Scientist: The target is a DUF3299 domain-containing protein from Saccharobesus litoralis, and the binder is a helical minibinder of 75 residues.

Target: MVVQEQKEKPVTGYETIEWVKLIPKEDLDALMNPPEYLNDIQDGSEQDQFSNQVQNAIEAASNDTYQQALVSTKVLTEMNGKKIKIPGFIVPLEFDDEQNVIQFFLVPYFGACIHEPPPPPNQMIYVTYPKGLKVDDLYQAFWISGKLQTALFEDQLGTAAYTMNMDEFELF

Starting binder: QPISPTLYQYSWMINMLAANAGRLAETPTPEEARALIERLEAVERAARAGDDEELWRELRRQGEALKEFLRELAR

Here is the predicted structure of the unmutated complex.
């Protein structure tokens, strides 16, 4: 006897995940164990700090595991196609005519000031939302919900190893 | 104090370019370097509209240093 399947209903739930669920263990381990040469970098004025930041990126661009983890595009392939809900901060990429954000990076911390490195690509999600998201305060965190994809997005403003077309958002 | 989205976008672009300066020196064609300058200038123009004046001046200084670097790649 063959039981006829019901028509597939849309999955209505989003699994809440943490950013740690998006980074491979080897990359996380490397970032959690920064090398000692970073202890020598933090001196100087604000102007010297920017110049030092550029020089340090050039000089520390070695093949060590820490530097590789800072730019890693490795993904957890089991996350592809999952409907997730994840908290983060908005880095605007594109605006509509009403100054709403229609493309952005979602990042785990508000750390895109001059003195903090950007998150690695596997800790960034490129998000599209054609309806436009009004962002009055960039320190405001959001819950972002949608279908996650393991697709590389490369841009002059950064690289994300995950993408999403956003379905829903809410204030954190 | 809240930072405007366009000023934050400019700050983000400056930080990303600075963090990746070694890769930019090895990677961009002259045409790509010119495109980066054009994008940086577009983001810079959008950011000038009524944002934090002190942060704006610092970002402009850093942006000029990055554009100088990119112009050398574009030669």
């Amino acid at each position: 006897m063959v039981v006829q399947e019901q028509k597939e209903k849309p999955v209505t739930g989003y699994e809440t995940i943490e950013w740690v669920k998006l980074i491979p263990k080897e990359d996380l381990d490397a970032l959690m164990n920064p090398p000692e040469y970073l202890n020598d970098i933090q001196d100087g004025s604000e102007q010297d700090q920017f110049s030092n930041q550029v020089q340090n990126a050039i000089e520390a661009a070695s093949n060590d595991t820490y530097q590789q983890a800072l730019v890693s595009t490795k993904v957890l392939t089991e996350m592809n196609g999952k409907k997730i809900k994840i908290p983060g901060f908005i880095v605007p990429l594109e605006f509509d005519d009403e100054q709403n954000v229609i493309q952005f990076f979602l990042v785990p911390y508000f750390g895109a000031c001059i003195h903090e490195p950007p998150p690695p690509p596997n800790q960034m999600i490129y998000v599209t939302y054609p309806k436009g998201l009004k962002v009055d305060d960039l320190y405001q965190a959001f819950w972002i919900s949608g279908k996650l994809q393991t697709a590389l997005f490369e841009d002059q403003l950064g690289t994300a190893a995950y993408t999403m077309n956003m379905d829903e958002f809410e204030l954190f | 104090q809240p930072i405007s989205p366009t000023l934050y976008q400019y700050s983000w672009m400056i930080n990303m370019l600075a963090a990746n300066a070694g890769r930019l020196a090895e990677t961009p064609t002259p045409e790509e370097a010119r495109a980066l300058i054009e994008r940086l200038e577009a983001v810079e123009r959008a950011a000038r509209a009524g944002d934090d004046e002190e942060l704006w001046r610092e970002l402009r200084r850093q942006g000029e240093a990055l554009k100088e670097f990119l112009r050398e790649l574009a030669r």

What is the site like?

Colleague: It spans helices, strands and loops, with many nonpolar side chains and a few acidic ones. The structures and the effects of every swap are computed predictions, not measurements.

Scientist: The first mutant has Gln9Glu in binder helix 1, with Leu55Tyr and Arg61His in helix 3. What happens?

Colleague: The starting binder has no reliable pose, so its contacts are unknown. Predicted affinity falls. The mutant has no reliable pose either, which leaves the drop unexplained, and the start remains the current lead.

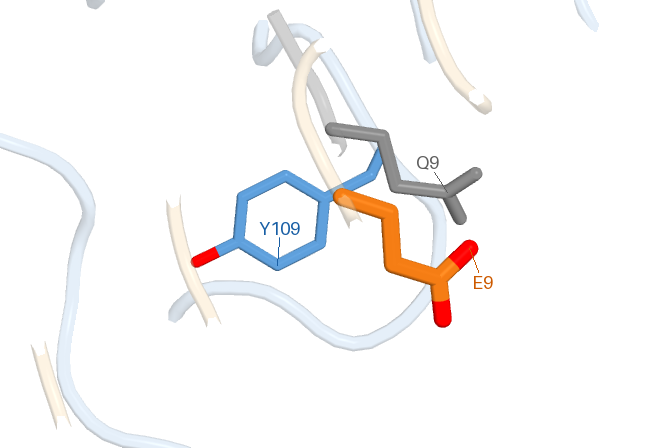
Gln9Glu near target Tyr109, with the old side chain gray, the new one orange and target residues blue. Here and below, any dashes link polar atoms that lie close in one sampled model; the discussion ignores those that don't recur across predictions.

Scientist: What about Ser11Met in helix 1 and Gln62Met in helix 3, whose old contacts are also unknown?

Colleague: Predicted affinity rises, making this the current lead. A definite pose appears, with Met11 against target Ala112 and Met62 lacking a steady partner. Added nonpolar surface at position 11 may help, but neither swap is tested alone.

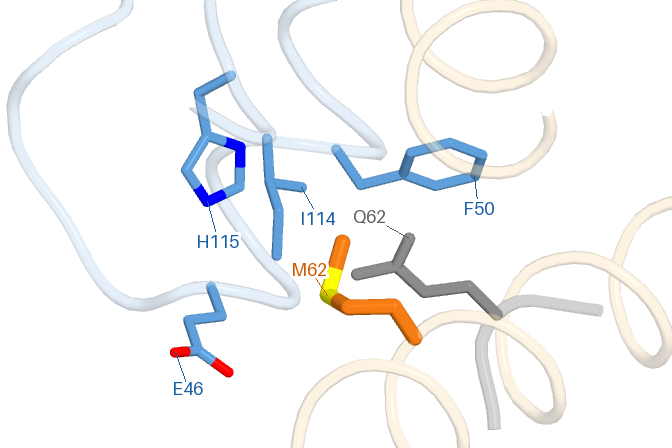
Gln62Met with target Glu46, Phe50, Ile114 and His115.

Scientist: And Leu24Met with Leu59Met?

Colleague: Leu24 in helix 1 has no lasting target contact, while Leu59 in helix 3 rests on target Ile114. Predicted affinity falls sharply, and the pose becomes uncertain. Flexible methionines may support the helices less well than leucines. Both swaps are dropped.

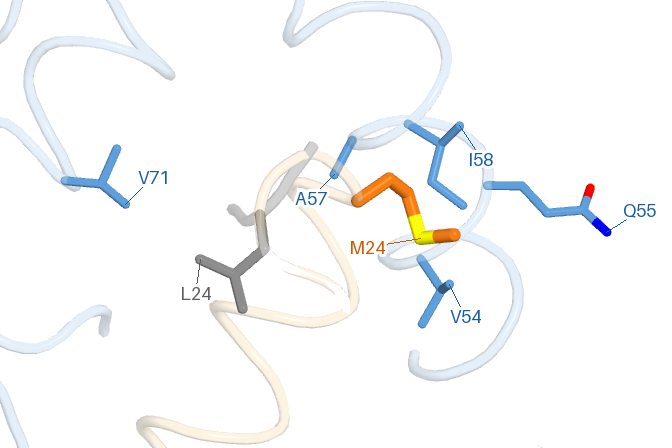
Leu24Met with target Val54, Ala57 and Ile58.

Scientist: How does Gln9Met with Ala65Lys fare?

Colleague: Gln9 hydrogen-bonds to the backbone of target Pro92 and Leu93 and touches target Leu157. Ala65 in helix 3 has no steady partner. There is a large fall in predicted affinity, with no dependable pose, so the current lead stands. Methionine cannot replace those hydrogen bonds, though the lysine could also contribute.

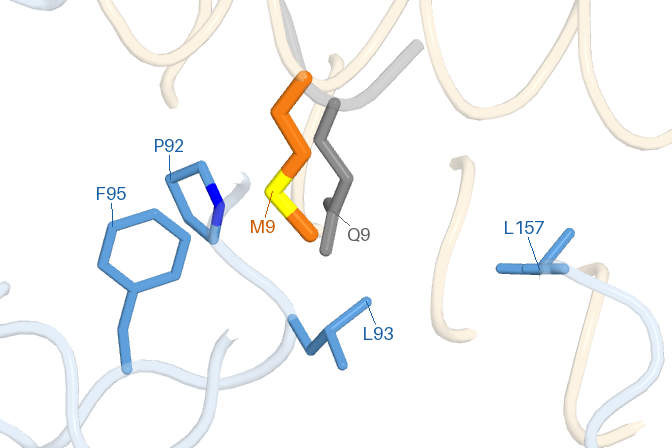
Gln9Met with target Pro92, Leu93 and Leu157.

Scientist: What do Ile14Val and Met16Asn in helix 1 do alongside Met62Arg?

Colleague: Of the old residues, only Met16 consistently meets the target, at Pro118 and Leu157. Predicted affinity rises greatly, and all three swaps enter the current lead. Asn16 hydrogen-bonds to the backbone of target Gln156 and lies against target Leu157 and Gly158. Arg62 rests on target Phe50 and Ile114, hydrogen-bonding to the Ile114 backbone and to target His115. Val14 only grazes target Phe50.

Elsewhere, binder Leu55 gains target Ile114, binder Pro5 loses its packing with target Phe95, and binder Gln9 and Trp12 lose bonds to the target backbone at Leu93 and Leu157, respectively. Asparagine and arginine plausibly suit these loops by pairing with exposed backbone groups, though the credit cannot be divided.

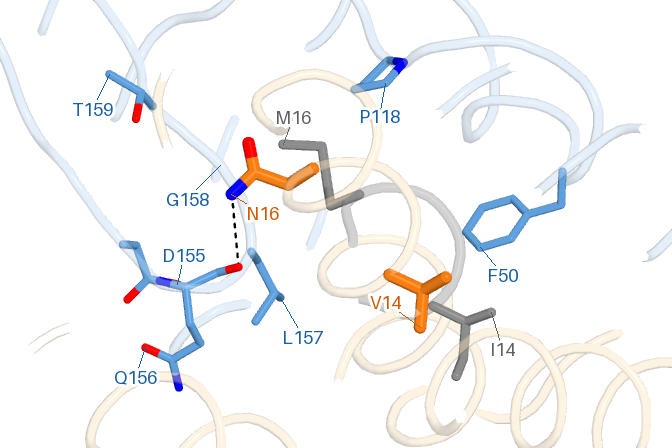
Met16Asn and Ile14Val with target Phe50, Pro118, Gln156 and Leu157.

Scientist: Suppose Tyr8Trp in helix 1 comes with Arg61Glu.

Colleague: Tyr8 sits among target Val91, Pro92, Phe110 and Leu138 and hydrogen-bonds to the backbone of target Gly111. Arg61 touches and hydrogen-bonds to target Gln47. Predicted affinity falls steeply, no clear pose remains, and neither swap is kept. Tryptophan is bulkier and lacks the hydroxyl, while glutamate might be repelled by target Glu46.

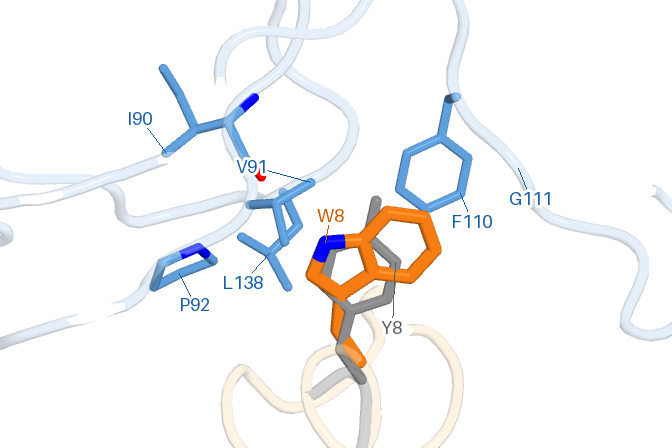
Tyr8Trp with target Val91, Pro92, Phe110, Gly111 and Leu138.

Scientist: What of Trp12Val in helix 1, with Arg62Gln?

Colleague: Trp12 contacts target Val91, Val107, Pro118, Pro119, Met124 and Leu157, and Arg62 spans target Phe50, Ile114 and His115. Predicted affinity falls far below the current lead's, and the binder's placement is unclear. Valine probably underfills the hydrophobic pocket, and glutamine lacks arginine's reach and charge.

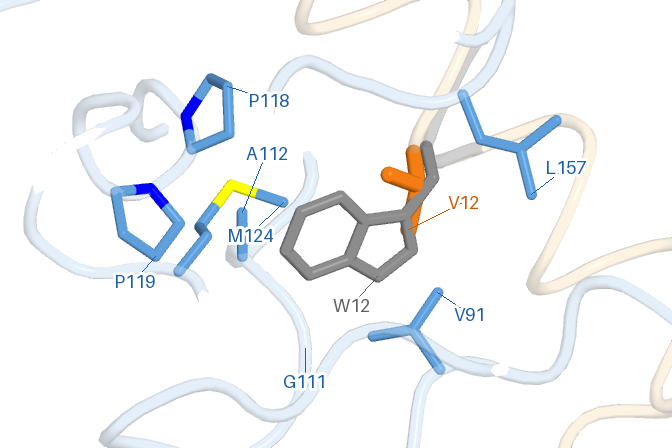
Trp12Val with target Val91, Pro118, Pro119 and Met124.

Scientist: How about Pro2Asp, Ala21Val and Leu55Phe?

Colleague: Pro2, in the opening loop, brushes target Tyr139. Ala21 in helix 1 meets target Ile58, and Leu55 meets target Ile114. Predicted affinity falls heavily, so all three are dropped. Asp2 has no steady partner, Val21 meets target Val54, and Phe55 stays on target Ile114. The pose shifts: binder Phe69 moves from target Ile58 to Phe50, Trp12 loses target Met124, and Arg62 loses its packing with target Ile114. The larger side chains may push the helices out of position.

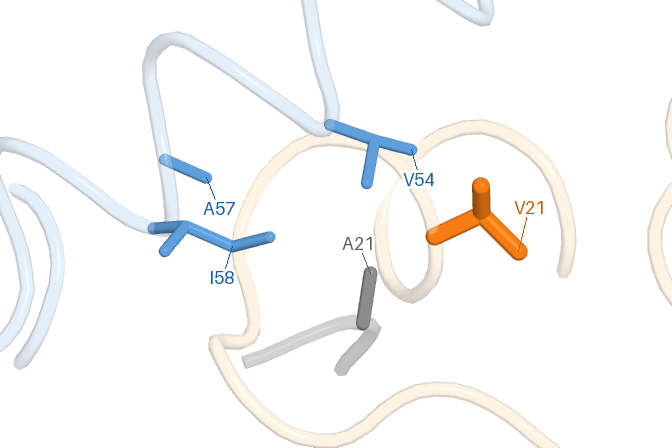
Ala21Val with target Val54, Ala57 and Ile58.

Scientist: And Gln9Ile, Trp12Tyr and Arg62Ala together?

Colleague: Gln9 bonds to the backbone of target Pro92, Trp12 fills its pocket, and Arg62 bonds to target Ile114 and His115. The fall in predicted affinity is large, and no trustworthy pose emerges. Losing hydrogen bonds while shrinking the buried ring is a likely cause. The current lead stays.

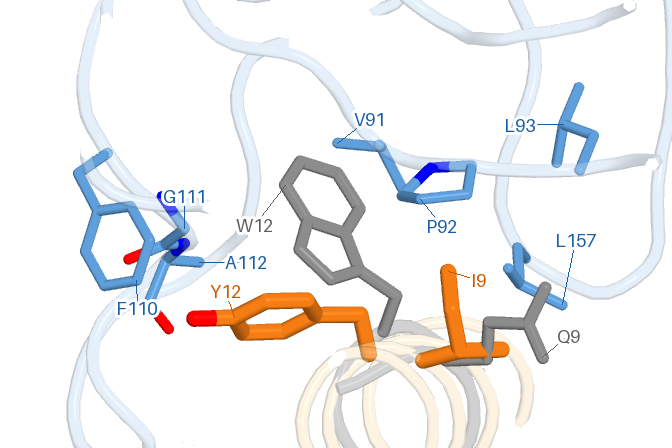
Trp12Tyr and Gln9Ile with target Val91, Pro92, Leu93 and Leu157.

Scientist: What comes of Pro28Ala with Arg61Gln?

Colleague: Pro28 lies in a loop without steady target contact, and Arg61 bonds to target Gln47. Predicted affinity rises, and this mutant becomes the current lead. Neither new residue consistently touches the target, and binder Leu59 loses target Ile114, so the contacts don't explain the gain.

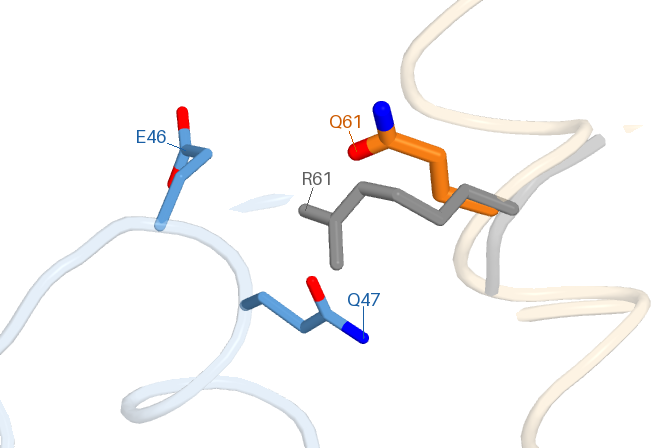
Arg61Gln with target Glu46 and Gln47.

Scientist: Ala21Tyr and Leu55Met replace residues resting on target Ile58 and Ile114, respectively. What follows?

Colleague: Predicted affinity falls a long way, and neither is retained. Tyr21 reaches target Val54 and Ile58, Met55 touches target Ala112 and Ile114, and binder Leu59 regains target Ile114. Binder Glu58 also moves away from the like charge of target Glu46. However, binder Asn15 loses target Pro118, and binder Ala25 loses target Ile58. Both mutants altering positions 21 and 55 suggest a close fit that is easily disturbed, without showing which position matters.

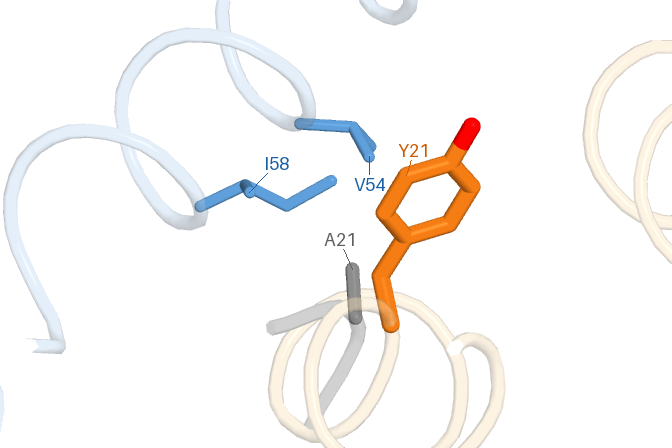
Ala21Tyr with target Val54 and Ile58.

Scientist: What about Met13Gln and Ala18Gly, both in helix 1?

Colleague: Met13 lies against target Gln156, and Ala18 against target Phe50. Predicted affinity falls sharply and the pose is unresolved, so the current lead holds. Glycine removes a packing methyl group and may loosen the helix, though the more polar Gln13 could share the blame.

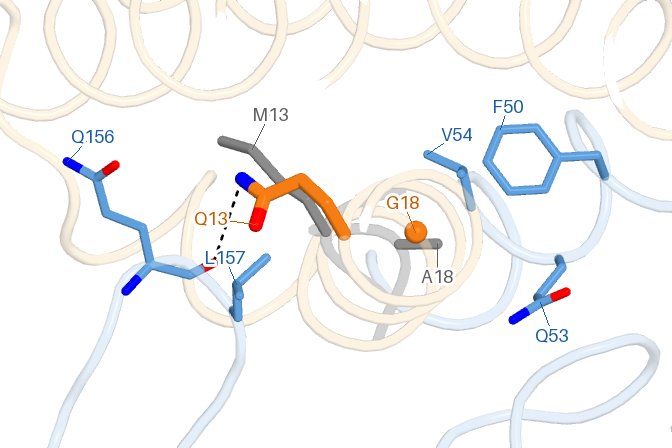
Ala18Gly and Met13Gln with target Phe50, Val54 and Gln156.

Scientist: Tyr8Gln and Gln9Lys alter the residues bonded to the target backbone at Gly111 and Pro92. How do they do?

Colleague: They bring a steep fall in predicted affinity, with no settled pose, and are discarded. Glutamine probably cannot replace the ring's packing, and lysine may fit poorly where a neutral amide sits beside target Leu157.

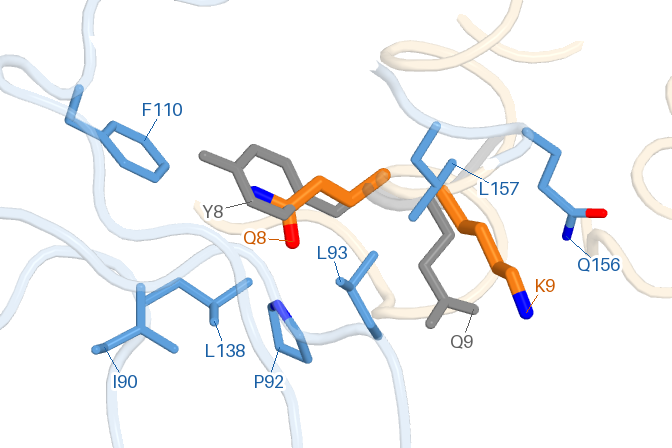
Tyr8Gln and Gln9Lys with target Pro92, Phe110, Leu138 and Leu157.

Scientist: And Ala19Tyr in helix 1 with Leu66Met in helix 3?

Colleague: Ala19 touches target Pro118, and Leu66 touches target Phe50. Predicted affinity is essentially unchanged, so the current lead stays. Tyr19 hydrogen-bonds to target Gln53 and lies against it and target Leu70, Pro117 and Pro118. Met66 keeps target Phe50, while binder Ala25 loses target Ile58. There seems to be room for a ring here, but its extra contacts bring no evident net benefit.

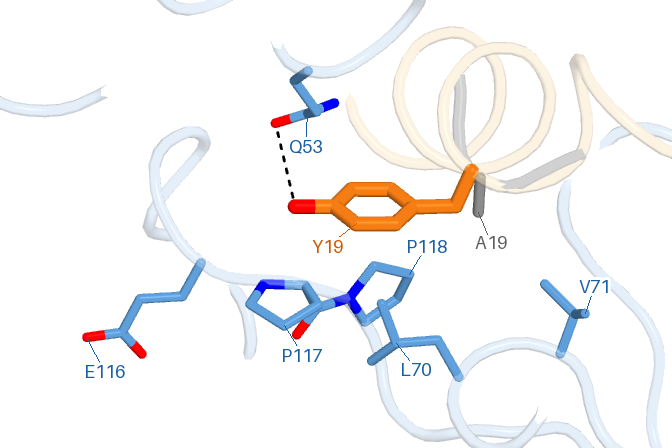
Ala19Tyr with target Gln53, Leu70, Pro117 and Pro118.

Scientist: What happens with Asn16Gly, Glu26Ile and Phe69Met?

Colleague: Asn16 bonds to the backbone of target Gln156, Glu26 in helix 1 skims target Ala61 and Ser62, and Phe69 in helix 3 leans on target Ile58. Predicted affinity falls greatly, leaving the pose in doubt, and none is kept. Glycine forfeits the side-chain hydrogen bond and may weaken the helix, and losing the aromatic ring could add to the cost.

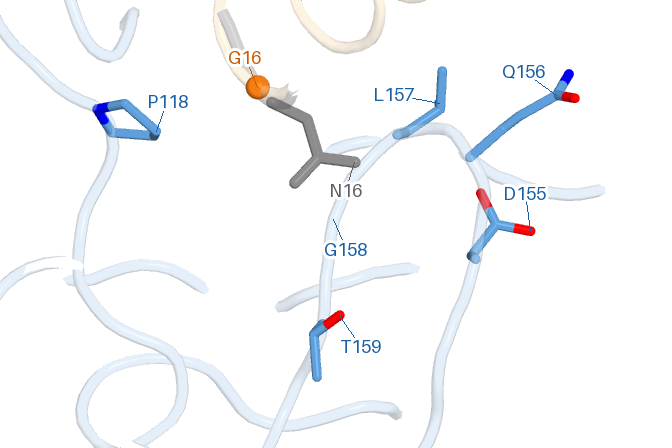
Asn16Gly with target Gln156, Leu157 and Gly158.

Scientist: How about Gln9Phe with Ala19Ser?

Colleague: Gln9 holds the backbone of target Pro92, and Ala19 meets target Pro118. Predicted affinity falls far below the current lead's, without a reliable pose. Phenylalanine cannot make that hydrogen bond. Every mutant replacing Gln9 fares worse, which suggests its amide matters, though each carries other swaps too.

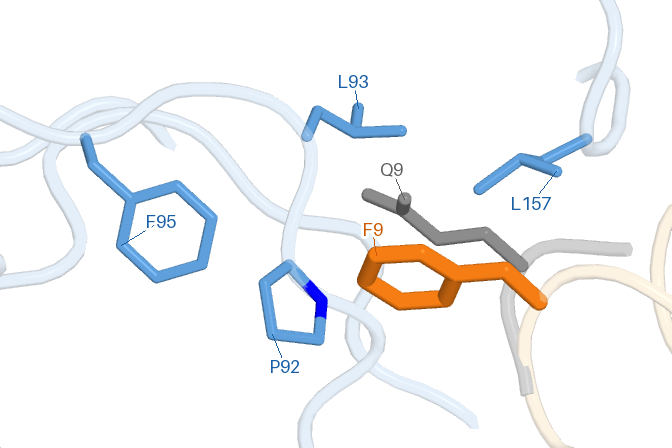
Gln9Phe with target Pro92, Leu93, Phe95 and Leu157.

Scientist: And Pro5Ile, Asn15Gln and Gly22Pro, all in helix 1?

Colleague: Pro5 grazes target Phe95 and Leu138, Asn15 rests on target Pro118, and Gly22 lightly meets target Ala57, Ile58 and Ala61. Predicted affinity falls steeply, the pose is indefinite, and the swaps are dropped. Proline within a helix disrupts backbone hydrogen bonding, making Gly22Pro a plausible but unproven cause.

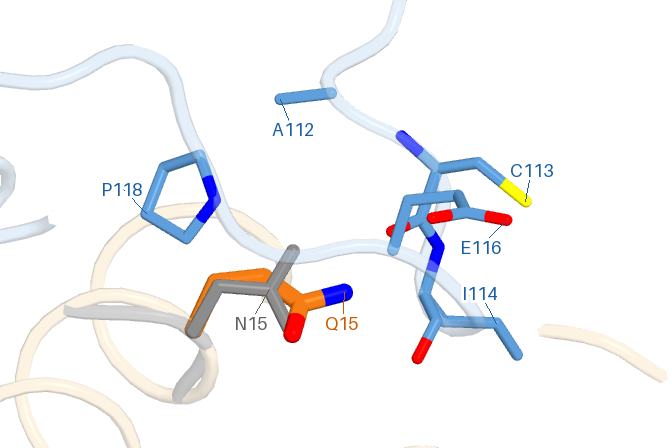
Asn15Gln with target Ala112, Ile114 and Pro118.

Scientist: Which design comes out best overall?

Colleague: The current lead, carrying Ser11Met, Ile14Val, Met16Asn, Pro28Ala, Arg61Gln and Gln62Arg. Its predicted affinity is far above the start's, and its interface is modelled with confidence.

Final binder: QPISPTLYQYMWMVNNLAANAGRLAETATPEEARALIERLEAVERAARAGDDEELWRELRQRGEALKEFLRELAR

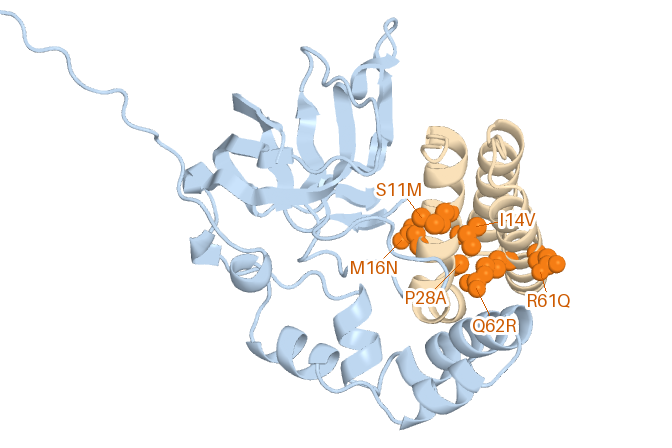
The final complex, with the target pale blue, the binder pale orange and side chains that differ from the start as orange spheres.

Scientist: So what does this target want from a binder?

Colleague: The predictions favor a first helix that combines aromatic packing with hydrogen bonds to the target backbone. Tyr8 does both, Trp12 fills the pocket around target Val107 and Met124, and Met11 covers target Gly111 and Ile114. The neutral amides of Gln9 and Asn16 bond to the target backbone at Pro92 and Gln156. Small alanines at binder positions 18, 21 and 25 fit against target Phe50 and Ile58.

In helix 3, they favor the long, positive Arg62, which packs against target Phe50 and Ile114, bonds to the latter's backbone and, in the final model, forms a salt bridge with target Glu46. Binder Leu55, Ala65, Leu66 and Phe69 add nonpolar contact.

Because the swaps come in groups, individual roles remain inferences. Still, the predictions argue against replacing the aromatics at 8 and 12 or the hydrogen-bonding residues at 9, 16 and 62, against enlarging position 21 while altering 55, and against adding glycine or proline within helix 1.